The target was a DUF503 domain-containing protein from Desulfonauticus.

Target sequence: MLIGVLKIKFKLHAVFSLKEKRKIAQSLKQKIKNKYNIAIAEVNHQDSLDFLEFGIVTISNKMNQIESILKKVQNYIEAMSSEEIIEIHTDFFGY

Starting nanobody, numbered sequentially along the chain: QVQLQESGGGLVQAGGSLRLSCAASGSISEILLAGWYRQAPGKQRELVAVIAGRATFYADSVKGRFTISRDNAKNTVYLQMDSLRPEDTAVYYCNAILAENLGKHYWGQGTQVTVSS

Co-folded model of the target and the binder:
């Protein structure tokens, strides 16, 4: 059993409240969850108006399936997000 | 400090059912991944089931008999165990990865399941 992790960090511009940030975060999370069978949450920078970071998790017993799903998710986010992506990290663990 | 608490174990006759629960406390952080392991006396701990979002995985020995699920509102994970057999007798542990630290596995203390013939 393998765990795939994708972390994506955004630089936010012109966000002036945490309420505004939470709306952006929830909109992005919902779009990703609707399209892909993955787990997603905000994993850092919760009190920052400058940054938003998601952790995305998926599972499989096949590495190539994890790699394929995470690549599709990354491509989707890059295509649909209007927020600037500044960091992308992928990692894999045994479970 | 985050704590995982299992419940629902006990003694049951072969062919019976049990439902295990695993609740996270001590943090408002979301469970991203949860799983159930079991360990029988003198044996290595083995993976039983895992859930992440809507994705699930089951060990071959339990497929079709056990169902993992979660209740996001309660931050709780369940293992429904049907058609129990004596070889399912073990201590069952829940394990989780939370949003607050994706590199850390949290473990429960375990709950005993005993299936009599």
């Amino acid at each position: 059993m393998l765990i795939g992790v994708l972390k994506i960090k955004f630089k936010l511009h012109a966000v002036f409240s945490l309420k505004e940030k939470r709306k952006i975060a929830q909109s992005l999370k919902q779009k990703i969850k609707n399209k892909y069978n993955i787990a997603i949450a905000e994993v850092n920078h919760q009190d920052s108006l400058d940054f938003l970071e998601f952790g995305i998790v998926t599972i499989s017993n096949k590495m190539n399936q994890i790699e394929s799903i995470l690549k599709k998710v990354q491509n989707y986010i890059e295509a649909m997000s209007s927020e600037e992506i500044i960091e992308i990290h992928t990692d894999f663990f045994g479970y | 400090q985050v704590q995982l608490q299992e419940s629902g174990g006990g003694l049951v006759q072969a062919g019976g059912s049990l439902r295990l629960s695993c609740a996270a406390s001590g943090s408002i952080s979301e469970i991203l991944l949860a799983g159930w392991y079991r360990q029988a006396p003198g044996k290595q701990r083995e993976l039983v089931a895992v859930i992440a979002g809507r994705a699930t995985f089951y060990a071959d020995s339990v497929k079709g008999r056990f169902t993992i699920s979660r209740d996001n509102a309660k931050n709780t994970v369940y293992l429904q165990m049907d058609s129990l057999r004596p070889e399912d007798t073990a201590v069952y542990y829940c394990n989780a990865i939370l949003a607050e630290n994706l590199g850390k596995h949290y473990w429960g203390q375990g709950t005993q399941v005993t299936v009599s013939s």

Every structure and every effect on binding described here was predicted by computer, not measured.

## Round 1: L32E

The first replacement, L32E in the binder's CDR1, brought a large predicted loss. The leucine had rested against A39, I40, A41 and V57 on the target's strands, and with glutamate the nanobody could no longer be placed reliably. That patch is nonpolar, so burying a negative charge there was probably too costly. The starting design remained the current lead.

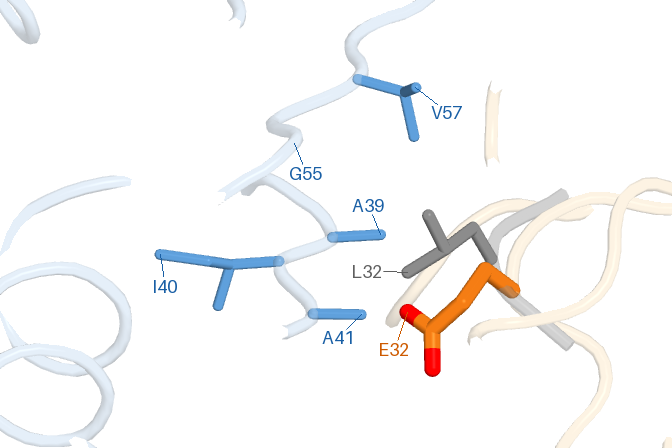
L32E beside target A39, I40, A41 and V57, with the old side chain in gray, the new one in orange and target residues in blue. These views use one predicted model apiece and draw its polar contacts as dashes; some don't hold up in repeat predictions, and the text doesn't count them.

## Round 2: G35Y

G35Y, at the end of CDR1, ranked lower and was dropped. Glycine had only grazed target Y95, whereas tyrosine lay against both Y95 and M1. In exchange, binder L33 and V50 lost touch with target Y95, and binder L47 with target M1. The ring seems to have made room for itself at its neighbors' expense.

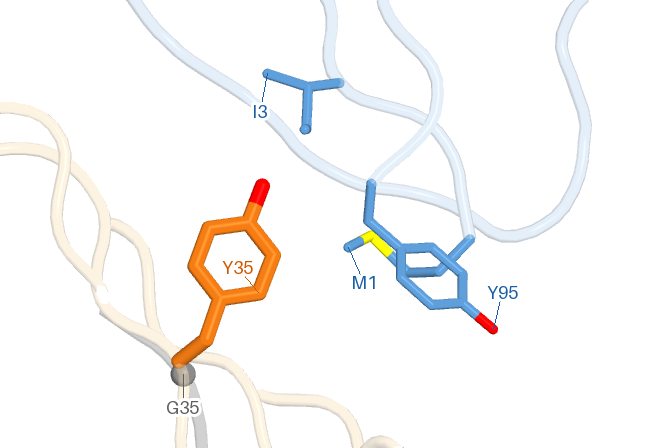
G35Y with target M1, I3 and Y95.

## Round 3: A55Q

With A55Q in CDR2, the nanobody was predicted to bind more tightly. Alanine had reached only target I59. Glutamine extended to target N37 and T58 as well, and formed hydrogen bonds to T58 and the backbone of I59. Its length and amide tip apparently suited a spot where polar groups border a hydrophobic side chain. This design became the current lead.

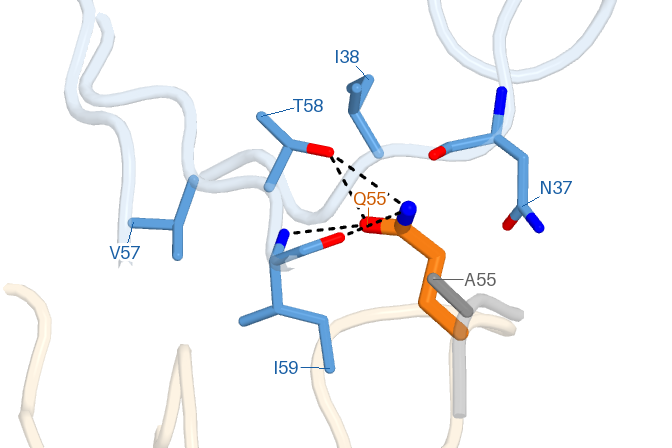
A55Q with target N37, T58 and I59.

## Round 4: E30N/G35R

The CDR1 pair E30N/G35R gave a predicted loss and was not kept. Asparagine gave up the glutamate's steady contact with target A41. In the current lead, the backbone of G35 hydrogen-bonded to target Y95, but arginine merely brushed that residue and I3. Binder L33 and V50 also came off target Y95, and binder A52 off I59. Either replacement could have contributed.

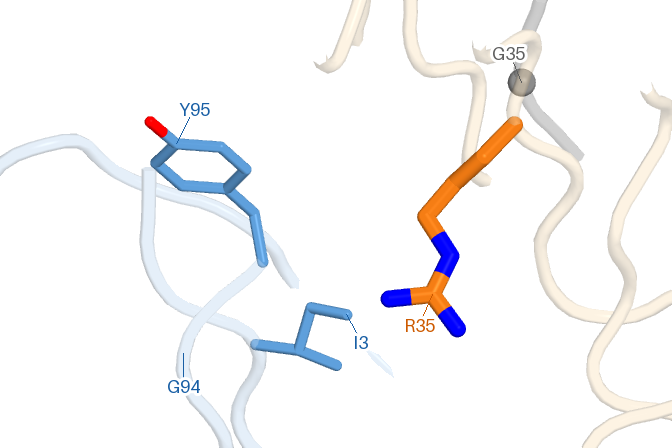
G35R with target I3, G94 and Y95.

## Round 5: L32G/L33R

L32G/L33R, also in CDR1, ranked far lower. Together the leucines had covered a hydrophobic stretch of the target, L32 over A39, I40, A41 and V57, and L33 over I3, V57 and Y95. The variant had no trustworthy binding arrangement. Removing one side chain and charging the next plausibly spoiled that cover, though the two effects could not be separated.

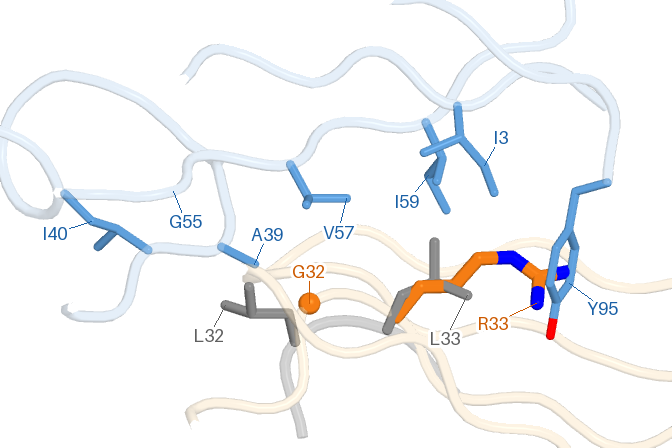
L32G/L33R laid onto the earlier design's pose, near target I3, A39, I40, V57 and Y95.

## Round 6: G35K/L102I

Weaker binding was predicted for G35K/L102I. Lysine hardly met the target, and the backbone hydrogen bond from position 35 to target Y95 disappeared, as did the bond from the binder's own N95. Binder L33 and A52 lost contacts too. In CDR3, isoleucine kept target V43 but traded K7 for V5 and G55. The disturbance around target Y95 resembled that seen with other large residues at 35, although L102I may have shared the blame.

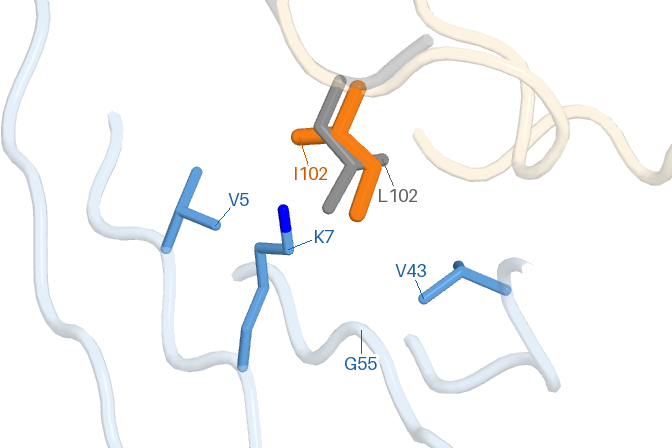
L102I with target V5, K7, V43 and G55.

## Round 7: G35S

G35S left the ranking essentially unchanged. Serine only skimmed target Y95, without the glycine's backbone hydrogen bond. Binder N95 lost its hold on that tyrosine, while binder F57 picked up target N61. Those hydrogen bonds thus looked dispensable here, making bulk the likelier problem with the earlier replacements at 35. The current lead kept its glycine.

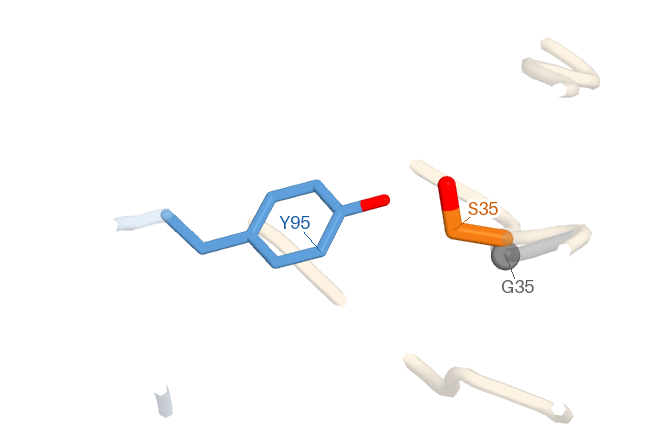
G35S beside target Y95.

## Round 8: Q55I/A99Y

A large predicted loss followed Q55I/A99Y. Isoleucine touched target N37, I38 and I59, but its side chain could not supply the glutamine's hydrogen bonds. In CDR3, tyrosine settled onto target A41 and V43, which alanine had scarcely reached, while binder L32 lost A39, I40 and A41. The cause may have been the missing polar bonds, tyrosine crowding out L32, or both.

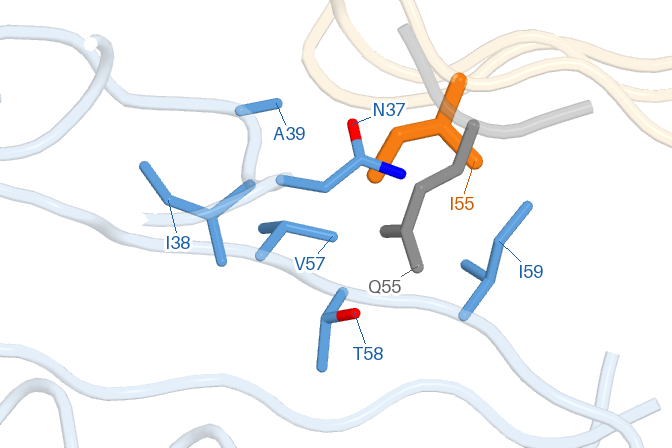
Q55I with target N37, I38, T58 and I59.

## Round 9: G35D/A99K

G35D/A99K ranked far below the current lead, and no dependable complex emerged to explain why. In the lead, G35 sat by target Y95, and A99 lay at the fringe of target A41, E42 and V43. Both replacements added size and charge where there may have been little room for either.

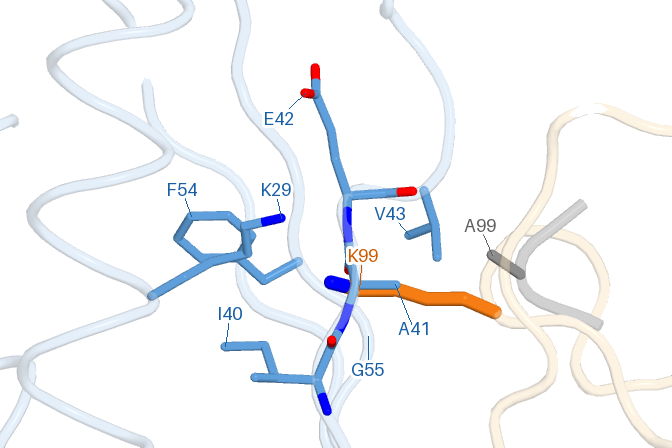
A99K laid onto the earlier design's pose, near target K29, A41, E42 and V43.

## Round 10: L33V

Predicted binding held steady with L33V in CDR1. Valine met the same target residues as leucine, namely I3, V57 and Y95. A shorter hydrophobic side chain therefore appeared sufficient for this nonpolar surface. It offered no clear advantage, though, and leucine stayed.

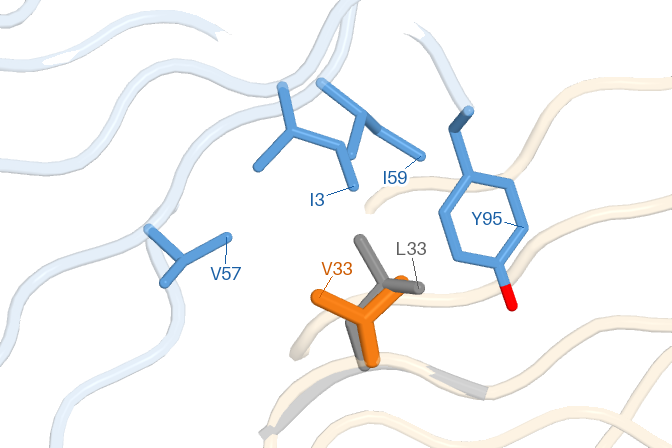
L33V with target I3, V57 and Y95.

## Round 11: A52D

The CDR2 variant A52D was predicted to bind much more weakly. Aspartate still touched target I59, as alanine had, and binder L33 now reached it too. However, binder Q55 lost its packing against target N37, T58 and I59. A carboxylate is a poor partner for isoleucine, and accommodating it probably unsettled the rest of the loop.

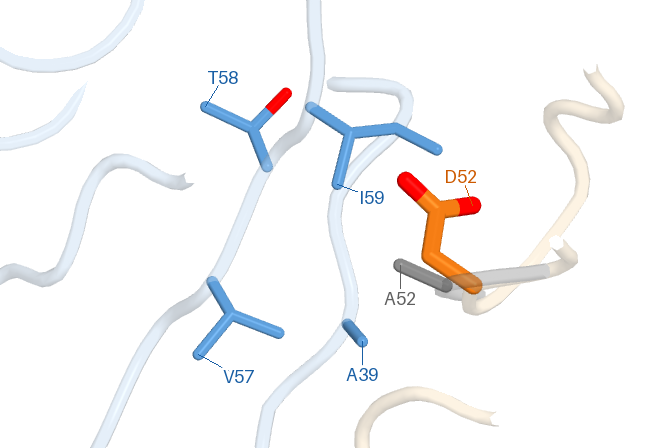
A52D with target A39, V57, T58 and I59.

## Round 12: F57L

F57L in CDR2 ranked about level with the current lead. Phenylalanine had contacted only target M1, while leucine added I59 and S60. Elsewhere, binder H105 gained a hydrogen bond to target Y95, and binder V50 lost contact with that ring. Touching more residues did not in itself yield a predicted gain, and the replacement was set aside.

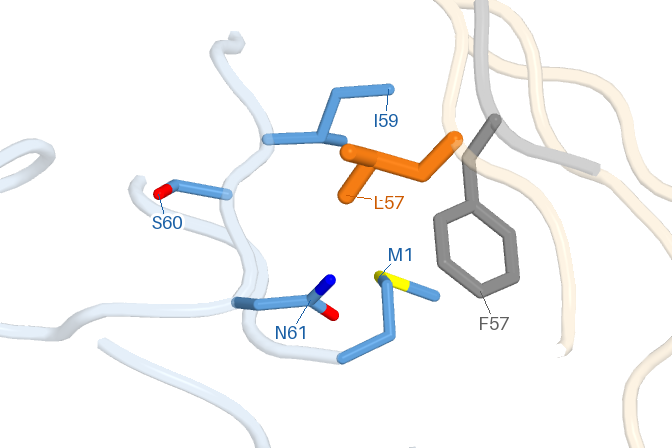
F57L with target M1, I59, S60 and N61.

## Round 13: L32M/F57I

L32M/F57I produced a large predicted gain, and both replacements joined A55Q in the current lead. Methionine covered the same target patch as leucine: A39, I40, A41 and V57. Isoleucine reached beyond target M1 to I59 and S60. Nearby, binder R54 gained hydrogen bonds to target N37, including one between their backbones.

Flexible methionine may have fitted its patch more closely, or isoleucine, which branches near the backbone, may have steadied CDR2. Neither was tried alone, so the credit belonged to the pair.

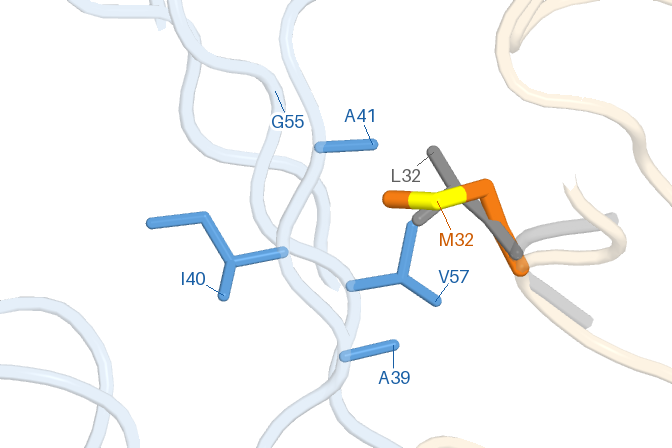
L32M with target A39, I40, A41 and V57.

## Round 14: R54S/I57P

With R54S/I57P in CDR2, the design ranked far lower. Arginine had hydrogen-bonded to the backbone of target K33 and held N37 through both packing and hydrogen bonds, whereas serine retained just a bond to N37. Proline kept target M1 and I59 but lost S60. Binder Q55 and V50 also shed contacts. The shorter reach of serine and the constrained backbone of proline were both plausible causes.

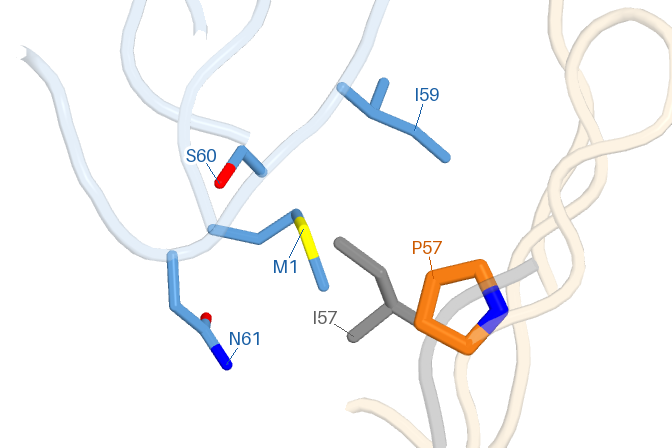
I57P with target M1, I59, S60 and N61.

## Round 15: I57Y

I57Y came out as a predicted loss. Tyrosine touched only target M1, giving up I59 and S60, and the backbone hydrogen bond between binder R54 and target N37 vanished. This echoed the earlier phenylalanine and suggested that, in this design, isoleucine seated CDR2 better than an aromatic ring did.

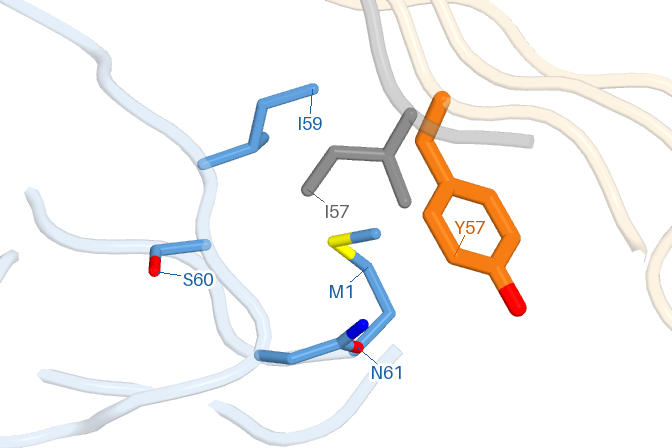
I57Y with target M1, I59, S60 and N61.

## Round 16: G53Q/L102I

Much weaker binding was predicted for G53Q/L102I. In CDR2, glutamine pressed against target I38 and A39, which glycine had only brushed, but neighboring R54 lost its bonds to the backbones of target K33 and N37. In CDR3, isoleucine exchanged target K7 and V43 for V57, while binder L33 shifted from V57 to I59. Each new contact may have displaced a more useful one, though their separate costs were unknown.

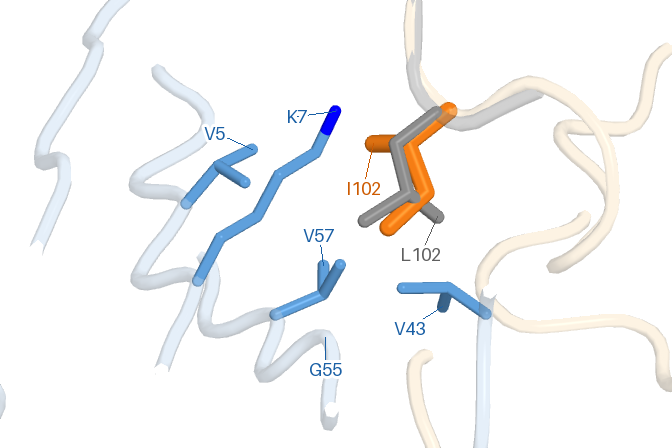
L102I with target V5, K7, V43, G55 and V57.

## Round 17: Q55R/T56L

Q55R/T56L in CDR2 ranked lower. Arginine hydrogen-bonded to target Q65 and the backbone of I59, but abandoned N37 and T58. Leucine found no lasting partner, where threonine had lightly touched target I59. Binder R54 lost its backbone bond with target N37, and binder I57 lost M1. The arginine's new bonds apparently could not offset what the pair gave up.

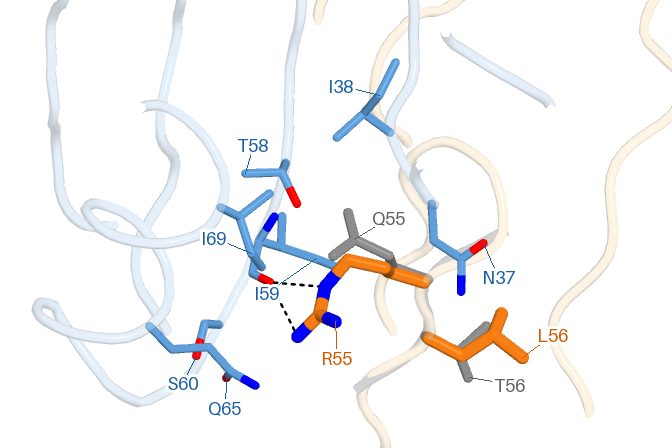
Q55R/T56L with target N37, T58, I59 and Q65.

## Round 18: Q55H

On its own, Q55H caused a large predicted loss. Histidine stayed against target N37 and I59 but neither touched nor hydrogen-bonded to T58, and binder R54 again lost its backbone bond with N37. The rigid ring probably could not put a polar atom where glutamine's amide had been. Every replacement of Q55 had now lost target T58 and ranked lower.

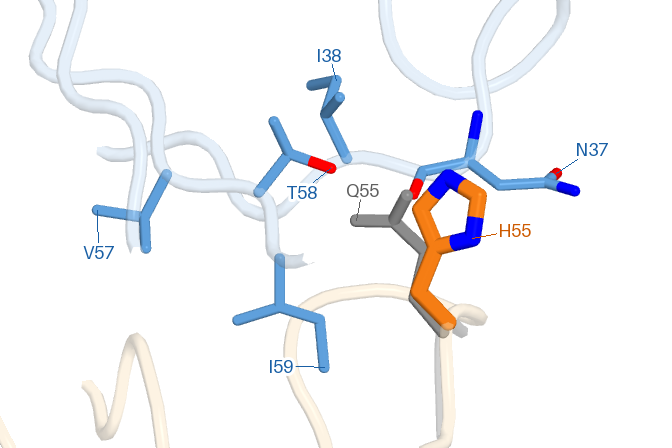
Q55H with target N37, T58 and I59.

## Round 19: H105I

H105I in CDR3 ranked higher and was carried into the current lead. Like histidine, isoleucine lay against target Y95, and binder I97 now made contact with target F93. A nonpolar side chain may have suited this aromatic corner better and helped CDR3 settle against it.

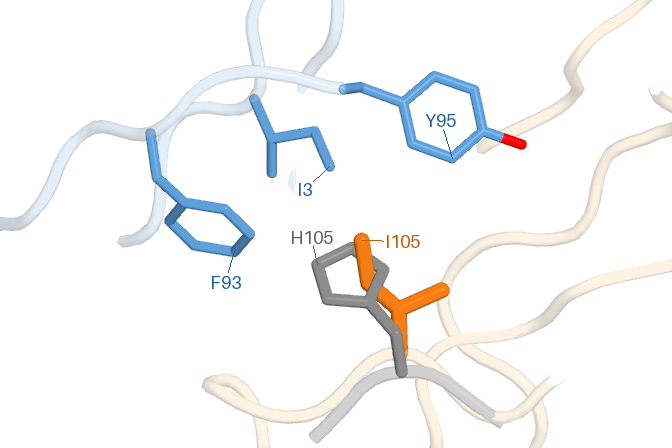
H105I with target I3, F93 and Y95.

## What the predictions favored

The best design overall carried L32M/A55Q/F57I/H105I. Its interface was modelled with confidence, and it was predicted to bind far more tightly than the starting nanobody.

Its sequence: QVQLQESGGGLVQAGGSLRLSCAASGSISEIMLAGWYRQAPGKQRELVAVIAGRQTIYADSVKGRFTISRDNAKNTVYLQMDSLRPEDTAVYYCNAILAENLGKIYWGQGTQVTVSS

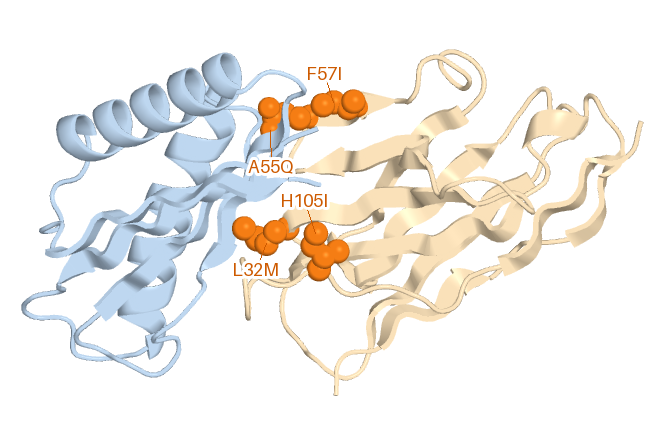
The whole final complex, with the target in pale blue, the binder in pale orange and the side chains of L32M/A55Q/F57I/H105I as orange spheres.

The predictions favored hydrophobic cover for the target's strands. Binder position 32, methionine in the best design, lay over target A39, I40, A41 and V57, while leucine or valine at 33 covered I3, V57 and Y95. Binder Y37, L47, V50 and N95 also surrounded target Y95, where isoleucine at 105 was preferred to histidine. Binder I97 and L102 extended the cover toward target F93 and V43.

In CDR2, they favored well-placed hydrogen bonds, from arginine at 54 to target N37 and the nearby backbone, and from glutamine at 55 to target T58. Isoleucine at 57, alongside methionine at 32, was the preferred partner for target M1, I59 and S60.

They argued against negative charge at binder positions 32 and 52, against side chains larger than serine at 35, and against giving up Q55. More tentatively, because these came only in pairs, they disfavored arginine at 33, extra bulk at 53 or 99, and isoleucine at 102. Overall, they favored new contacts that left the neighboring ones intact.